# Designing an antibody against a GIY-YIG protein

The target is a bacterial GIY-YIG domain-containing protein, possibly just one domain of it. Its site spans strands, a helix and loops, mixing hydrophobic and charged side chains.

Target: MHYVYILKSEKDNRLYIGYSSDLKNRIKDHNEGLVGATKHRRPLELIYYEAYNDKKLAREREIQLKKFGSSYQGLIKRLKLK

Starting antibody Fv: VH: EVQLQESGPSLVKPSQTLSLTCSVTGDSIDSHSWSWIRKFPGNKLEYMGYIQLMDYTSYHPSLKSRISITRDTSKNQYYLQLNSVTTEDTATYYCASTRKGVWGAGTTVTVSS VL: DIVLTQSPATLSVTPGDSVSLSCRASQSVEDYLHWYQQKSHESPRLLIKYASTLLSGIPSRFSGSGSGTDFTLSINSVETEDFGMYFCQQVLYTPRTFGGGTKLEIK

Predicted complex (target, then binder):
Amino acid sequence: MHYVYILKSEKDNRLYIGYSSDLKNRIKDHNEGLVGATKHRRPLELIYYEAYNDKKLAREREIQLKKFGSSYQGLIKRLKLK
Amino acid sequence: EVQLQESGPSLVKPSQTLSLTCSVTGDSIDSHSWSWIRKFPGNKLEYMGYIQLMDYTSYHPSLKSRISITRDTSKNQYYLQLNSVTTEDTATYYCASTRKGVWGAGTTVTVSS
Amino acid sequence: DIVLTQSPATLSVTPGDSVSLSCRASQSVEDYLHWYQQKSHESPRLLIKYASTLLSGIPSRFSGSGSGTDFTLSINSVETEDFGMYFCQQVLYTPRTFGGGTKLEIK
Repeated sequence: MHYVYILKSEKDNRLYIGYSSDLKNRIKDHNEGLVGATKHRRPLELIYYEAYNDKKLAREREIQLKKFGSSYQGLIKRLKLK
Repeated sequence: EVQLQESGPSLVKPSQTLSLTCSVTGDSIDSHSWSWIRKFPGNKLEYMGYIQLMDYTSYHPSLKSRISITRDTSKNQYYLQLNSVTTEDTATYYCASTRKGVWGAGTTVTVSS
Repeated sequence: DIVLTQSPATLSVTPGDSVSLSCRASQSVEDYLHWYQQKSHESPRLLIKYASTLLSGIPSRFSGSGSGTDFTLSINSVETEDFGMYFCQQVLYTPRTFGGGTKLEIK
């Protein structure tokens, strides 16, 4: 399985979008300070993920979300409505 | 308003397994990380670990071989299991939402023969 | 494990006094230091996150300062409701650790 995930930083309340084929170890890496983009934003909590059987689809989804366009805004609306 | 309530036995014999339940109201157990913390006699606090989405857990290294934190989203509950207890595990056990800064009232567990 | 040393162990004061509680870490925890209050027969309450951020609903007489290894919780003009135990907690390193506490009691 291939995961596109969103973490929320408790420290800055901002989001981080990522991809991983091993999401649990990736969350551990983030919170142990092994990921440069998030080491100063710890702690980070997983708030959302999507699972794909196809790596290419997961990477395309990650790319689209990271553009912060309509795909991102639609997802942000759904997560806030939850 | 999130509220947490611990439940379980007040007395456990050495070598047995301590099992506690935290019942959560006012928030979904899927939403954040949820913790277990204990307070020993003498006011020493120890952060035991937490659970979050995907059942991701993080445990105190000294407890890693005997601790398990699990959850049941249909009951909005999460659980502590501590194996092979000794008298040194006698403490008040708290469940907590670290993100919300809210703790349960605590439940005192005595480990004694 | 990061050791947090709180001093003094007990602080006896009269309502209206201003006090400072110390928390020292065995190595730098940057600003990843929280302060909790626990009154008798109550659960702990989070007062301050990340060294200096006061939580909503906590009286403004509470403030926090410091970074690295030295941290201070200050209470300006102690009120009778403030008596109890105070704990610091570091949240940068696993395991997260607490200090031994300071008991604030009436003189």

All structures and binding effects here are inferred by computation, not observed. Numbering is sequential along each chain. Each step changes the parent, the best design so far.

## Heavy L53F and light Y50D

Does this pair improve complementarity? No, predicted binding worsens.

In the parent, heavy Leu53 (CDR-H2) lies against the target's Leu46–Tyr49 strand, and light Tyr50 (CDR-L2) against Lys11 and Pro43. Phenylalanine adds bulk and aspartate removes a ring, but the variant cannot be placed reliably, so the cause stays open.

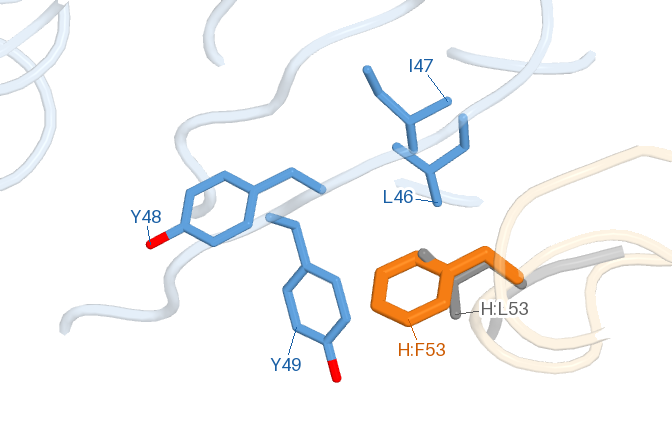
Heavy L53F beside target Leu46–Tyr49, with the old side chain gray, the new orange and the target blue. Throughout, dashed lines are the polar contacts of just the one model drawn; only those that persist from model to model count as bonds in the text.

## Heavy R99N and light Y50K

Do these changes raise, lower or preserve binding? They are predicted to lower it.

Heavy Arg99 (CDR-H3) forms a salt bridge with target Glu45, which asparagine cannot. Light Lys50 may also repel target Lys11. No dependable pose confirms either idea.

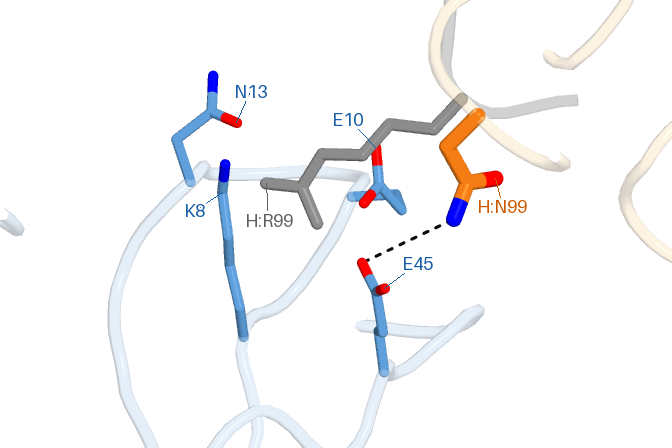
Heavy R99N near target Lys8, Glu10 and Glu45.

## Heavy S33Y/Y56W

Should we expect a boost? No, expect a decline.

Ser33 (CDR-H1) hydrogen-bonds to target Glu45, while Tyr56 (CDR-H2) rests on the helix at Lys24 and Ile27. Both replacements are larger and may crowd the interface, though the pose is uncertain.

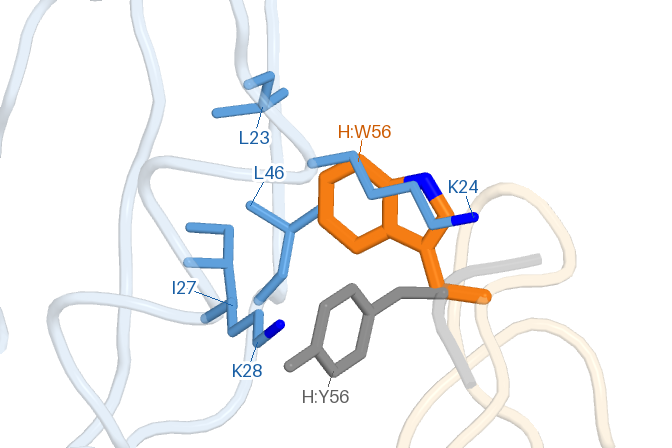
Heavy Y56W near target Lys24, Ile27 and Lys28.

## Heavy S33Y/R99K

Does this combination fit better? No, modelled binding weakens.

Both positions face target Glu45 in the parent. Lysine keeps the charge, which makes bulky Tyr33 a suspect again, although no reliable complex emerges.

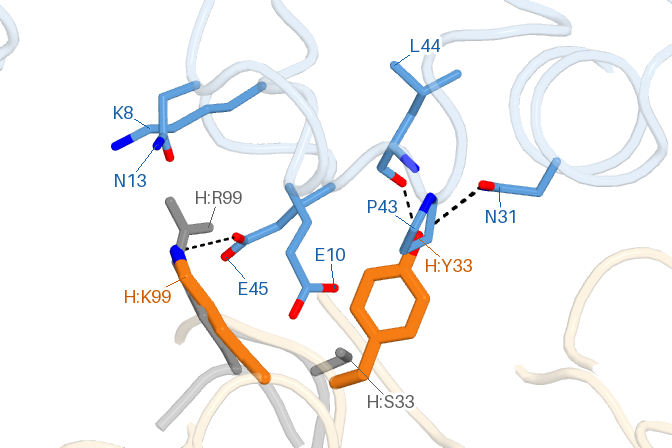
Heavy S33Y/R99K around target Lys8, Glu10 and Glu45.

## Heavy R99M and light L55E

Does binding rise, fall or hold? It is predicted to hold about steady.

Heavy Met99 gives up the salt bridge but lies against target Glu10 and Glu45, and heavy His32 gains a backbone hydrogen bond to Glu45. Removing a positive charge near target Lys8 may also compensate. Light position 55 makes no lasting contact either way.

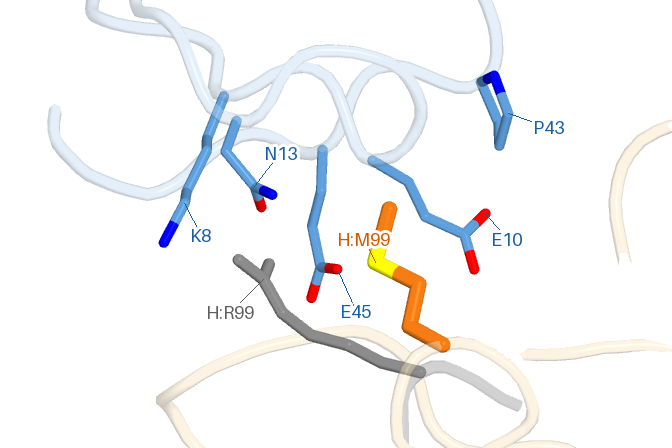
Heavy R99M among target Lys8, Glu10 and Glu45.

## Heavy Y56L and light Y50R

Is a boost likely here? No, a decline is predicted.

The rings against target Lys24/Ile27 and Lys11/Pro43 both disappear, and arginine adds positive charge near Lys11. Either could hurt, but the binding geometry is unresolved.

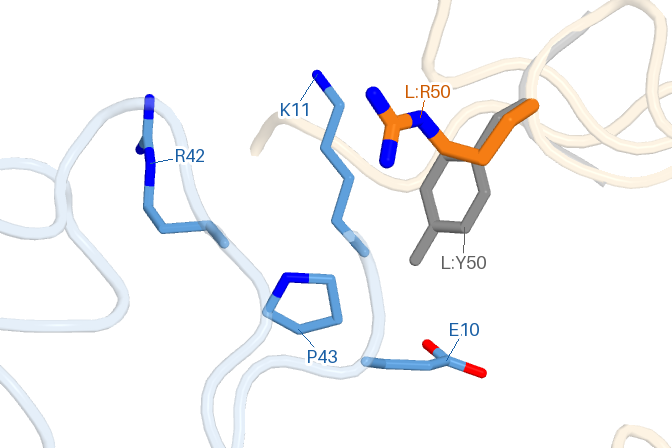
Light Y50R, laid onto the parent's pose, near target Glu10, Lys11, Arg42 and Pro43.

## Heavy Y56A and light Y32N

Do these smaller residues improve complementarity? No, computed binding worsens.

Light Tyr32 (CDR-L1) contacts target Lys11, Arg42 and Pro43 and hydrogen-bonds to the His40 and Arg42 backbone. Shrinking both tyrosines probably sacrifices packing, and the model finds no convincing pose.

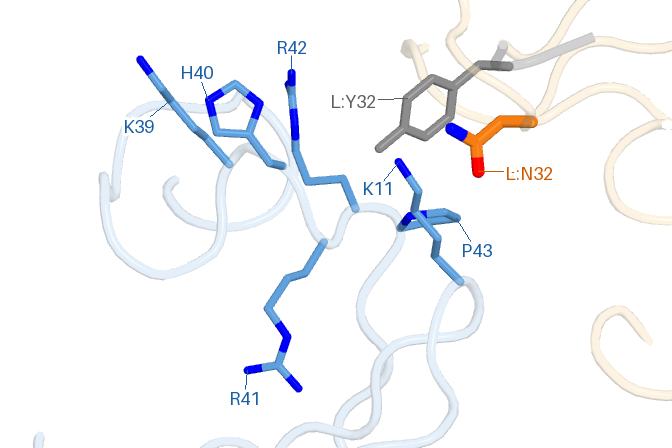
Light Y32N beside target Lys11 and Lys39–Pro43.

## Heavy S33H and light D31Y

Is binding raised, lowered or preserved? The prediction is that it drops.

Light Asp31 (CDR-L1) loses the charge that pairs with target Lys11, while heavy position 33 again grows beside Glu45. With the pose in doubt, neither can be singled out.

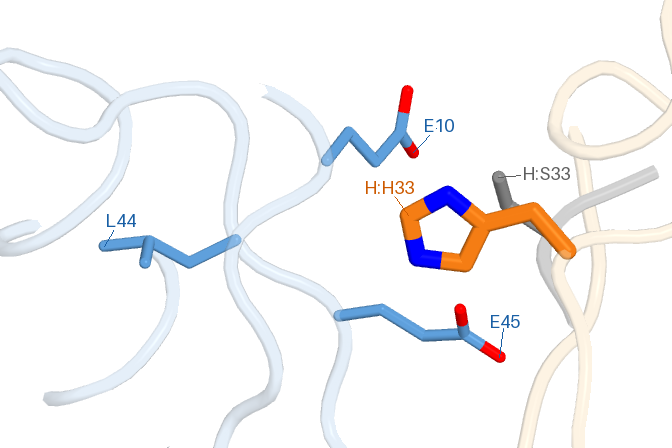
Heavy S33H near target Glu10, Leu44 and Glu45.

## Heavy L53I/Y56F

Should these conservative changes boost binding? No, expect it to weaken.

Isoleucine shifts the branch point against the target's Leu46–Tyr49 strand, and phenylalanine drops a hydroxyl beside its helix. No trustworthy pose results, suggesting that hydrophobicity alone is not enough for CDR-H2.

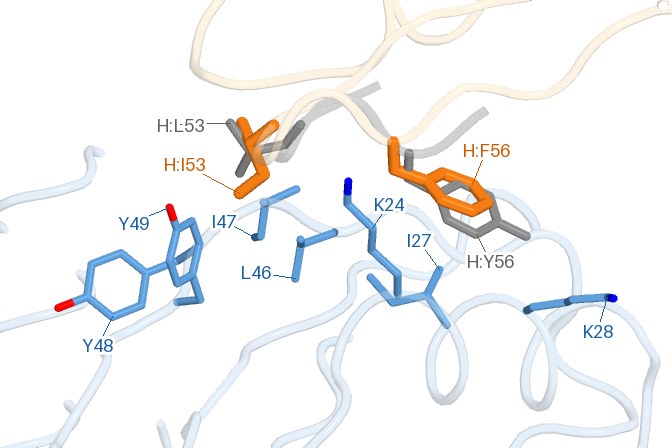
Heavy L53I/Y56F against target Lys24, Ile27 and Leu46–Tyr49.

## Heavy H32A/S33A

Do two alanines improve complementarity? Yes, predicted binding improves greatly.

Position 32 only grazes target Glu45, before and after. Ala33 loses serine's hydroxyl but still packs against Glu45 and hydrogen-bonds to it through the backbone, while heavy Arg99 gains packing there. Smaller side chains may let CDR-H1 settle better. Both changes enter the parent.

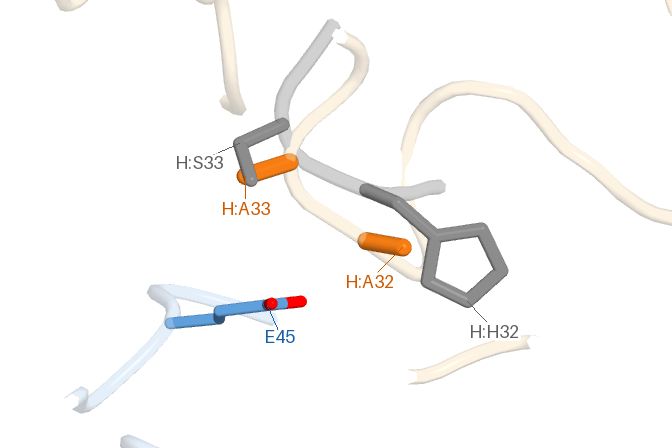
Heavy H32A/S33A beside target Glu45.

## Heavy D30N and light L54S

Does this pair raise, lower or preserve binding? Computed binding stays about the same.

Heavy position 30 still only brushes target Leu46 and Ile47, and light position 54 has no persistent contact. Heavy Arg99 stops packing against Lys8 at little apparent cost. The parent stays.

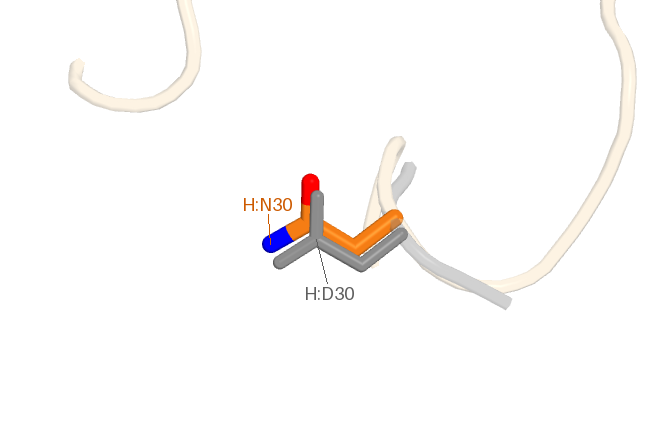
Heavy D30N, with no target residue close enough to draw.

## Heavy R99L and light E30S

Should we anticipate stronger binding? No, it is expected to decline.

Heavy Leu99 keeps packing against target Lys8, Glu10 and Glu45 but loses the salt bridge. Light position 30 loses its faint contact with Arg42. Target Glu10 also loses a salt bridge from light Lys49 and a hydrogen bond from light Tyr50, which may contribute.

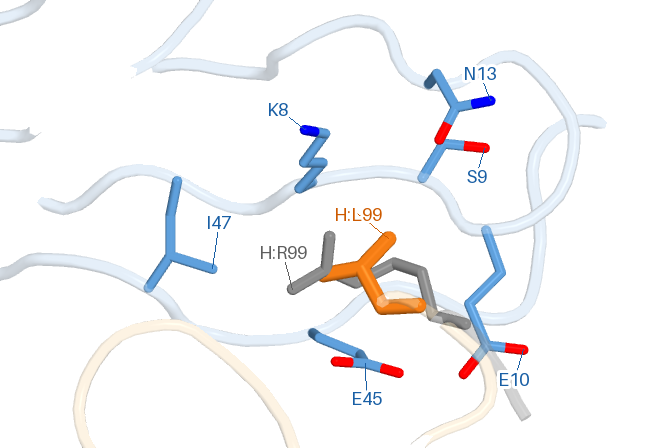
Heavy R99L among target Lys8, Glu10 and Glu45.

## Heavy Q52M/R99L

Does this pairing improve the fit? Yes, modelled binding improves.

Met52 (CDR-H2) trades glutamine's hydrogen bond to the target's Leu46 backbone for packing against Glu45 and Leu46. Leu99 sits as in the previous step, heavy Thr98 now meets Glu10, and light Lys49 again loses its salt bridge. Leucine's value thus seems to depend on the accompanying change. Both changes are carried forward.

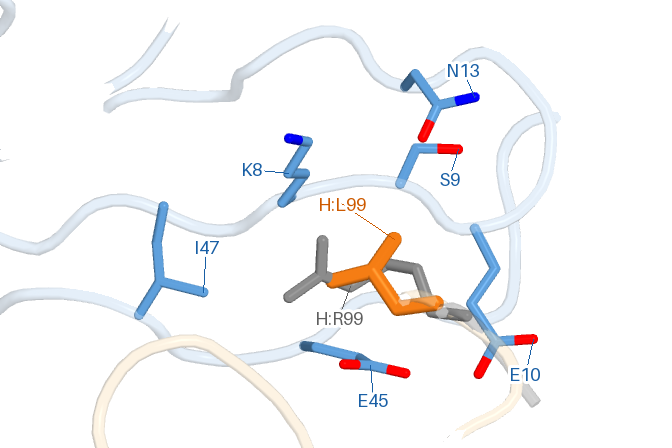
Heavy R99L near target Lys8, Glu10, Glu45 and Ile47.

## Heavy D30N/T98N

Does binding go up, down or neither? It is predicted to stay roughly level.

Position 30 remains peripheral. In CDR-H3, Asn98 merely skims target Glu10, where threonine packs against it. Neither change is kept.

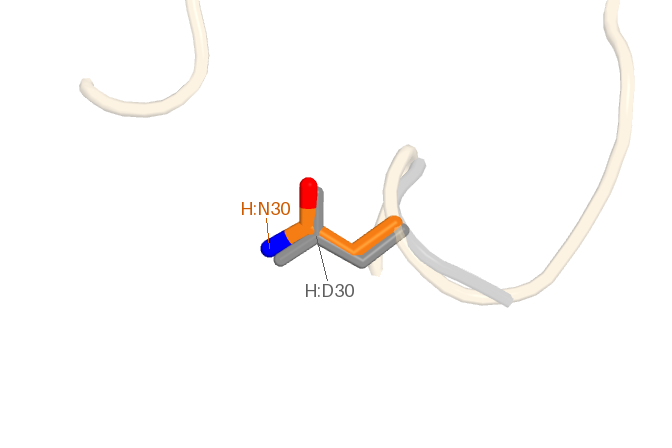
Heavy D30N, with no target residue within drawing range.

## Heavy Y56K and light Y32D

Should these charges boost binding? No, expect a steep decline.

The parent's heavy Tyr56 lies against target Lys24, Ile27 and Lys28, so lysine plausibly meets repulsion. Light Asp32 removes the ring against Lys11 and Arg42. The variant has no credible pose.

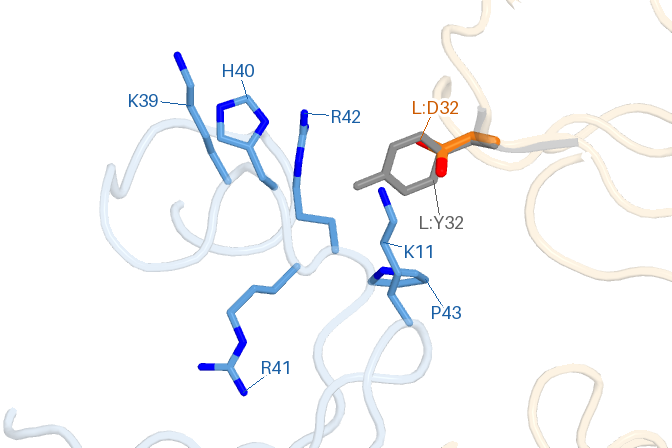
Light Y32D, laid onto the parent's pose, beside target Lys11 and Lys39–Pro43.

## Heavy Y56I and light Y32D

Does this version improve complementarity? No, predicted binding worsens.

Heavy Ile56 retains target Lys24 and Ile27 but loses Lys28. Light Asp32 forms a salt bridge with Lys11 but gives up tyrosine's packing and its hydrogen bond to the Arg42 backbone. Only position 56 differs from the previous step, so the smaller loss favors isoleucine over lysine there.

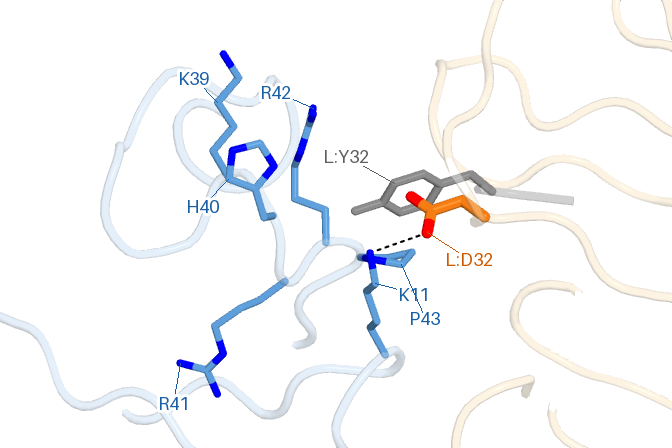
Light Y32D near target Lys11, His40 and Arg42.

## Heavy T98N/G101N

Do these asparagines raise, lower or preserve binding? They are predicted to raise it.

Asn98 now hydrogen-bonds to target Glu10 as well as packing against it. Light Tyr32 shifts a backbone hydrogen bond from target Arg42 to Lys39, and light Tyr50 takes up the Arg42 backbone. Asn101 makes no steady contact, but since T98N brings no gain alongside D30N, it may help by shaping CDR-H3. Both join the parent.

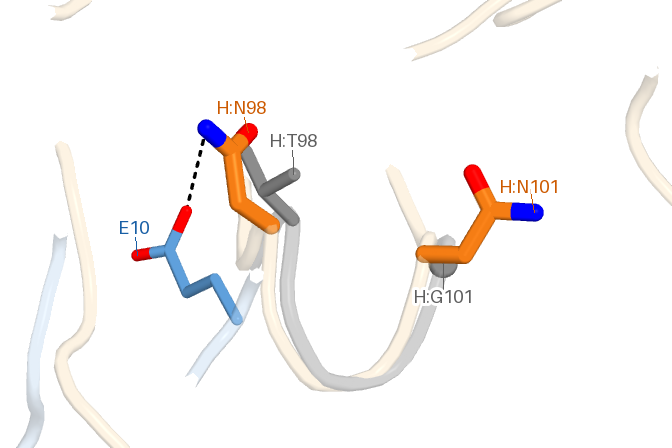
Heavy T98N/G101N near target Glu10.

## Heavy N98T/L99F

Is a boost to be expected? No, the model predicts a decline.

Thr98 hydrogen-bonds to target Glu10 but no longer packs there. Phe99 keeps leucine's contacts and adds a backbone hydrogen bond to Glu10. The light tyrosines gain interactions with Lys11 and Glu10 but lose their hydrogen bonds to the Lys39 and Arg42 backbone, and light Arg96 loses its salt bridge with Glu10. Those losses may outweigh the gains.

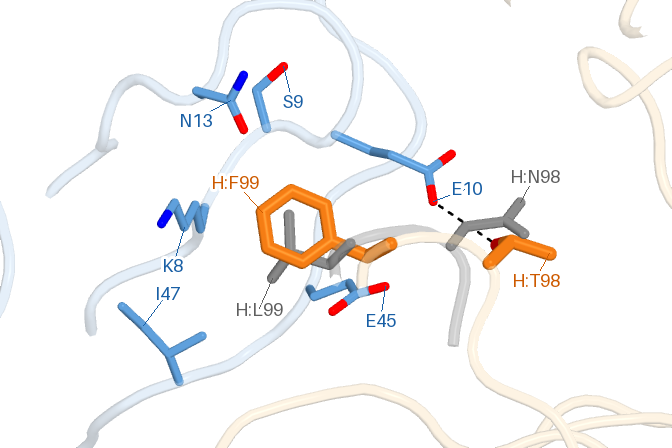
Heavy N98T/L99F among target Lys8, Glu10 and Glu45.

## What this target wants

The best design carries heavy H32A/S33A/Q52M/T98N/R99L/G101N. Its interface is confidently modelled, and it is predicted to bind far better than the start.

Final sequence: VH: EVQLQESGPSLVKPSQTLSLTCSVTGDSIDSAAWSWIRKFPGNKLEYMGYIMLMDYTSYHPSLKSRISITRDTSKNQYYLQLNSVTTEDTATYYCASNLKNVWGAGTTVTVSS VL: DIVLTQSPATLSVTPGDSVSLSCRASQSVEDYLHWYQQKSHESPRLLIKYASTLLSGIPSRFSGSGSGTDFTLSINSVETEDFGMYFCQQVLYTPRTFGGGTKLEIK

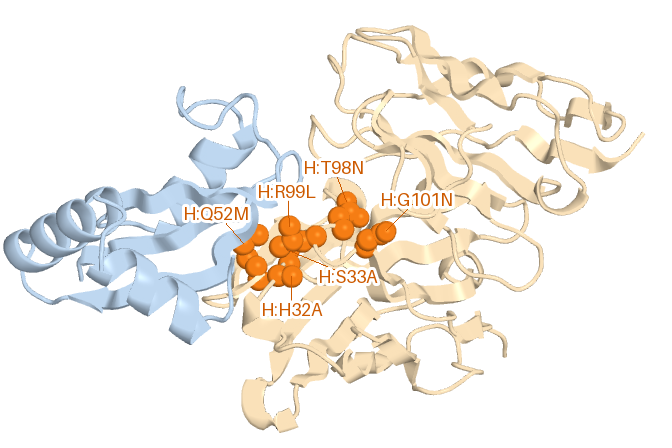
The final complex, with the target pale blue, the binder pale orange and changed side chains as orange spheres.

The predictions favor hydrophobic heavy Met52, Leu53 and Met54 along the target's Glu45–Tyr49 strand, with heavy Tyr56 on the helix. Near target Glu45, they favor small residues at heavy 32 and 33. Around Lys8 and Glu10, they favor polar heavy Asn98 and aliphatic Leu99, accompanied by Asn101 and Met52.

On the light chain, they favor keeping Tyr32 and Tyr50 to pack against the target's loops and hydrogen-bond to their backbone. Light Asp31 and Arg96 supply salt bridges to target Lys11 and Glu10.

The predictions discourage bulk at heavy 33, replacing heavy Leu53 or the three tyrosines, and especially lysine at heavy 56. Because changes come in pairs, most of these preferences for individual positions remain inferences.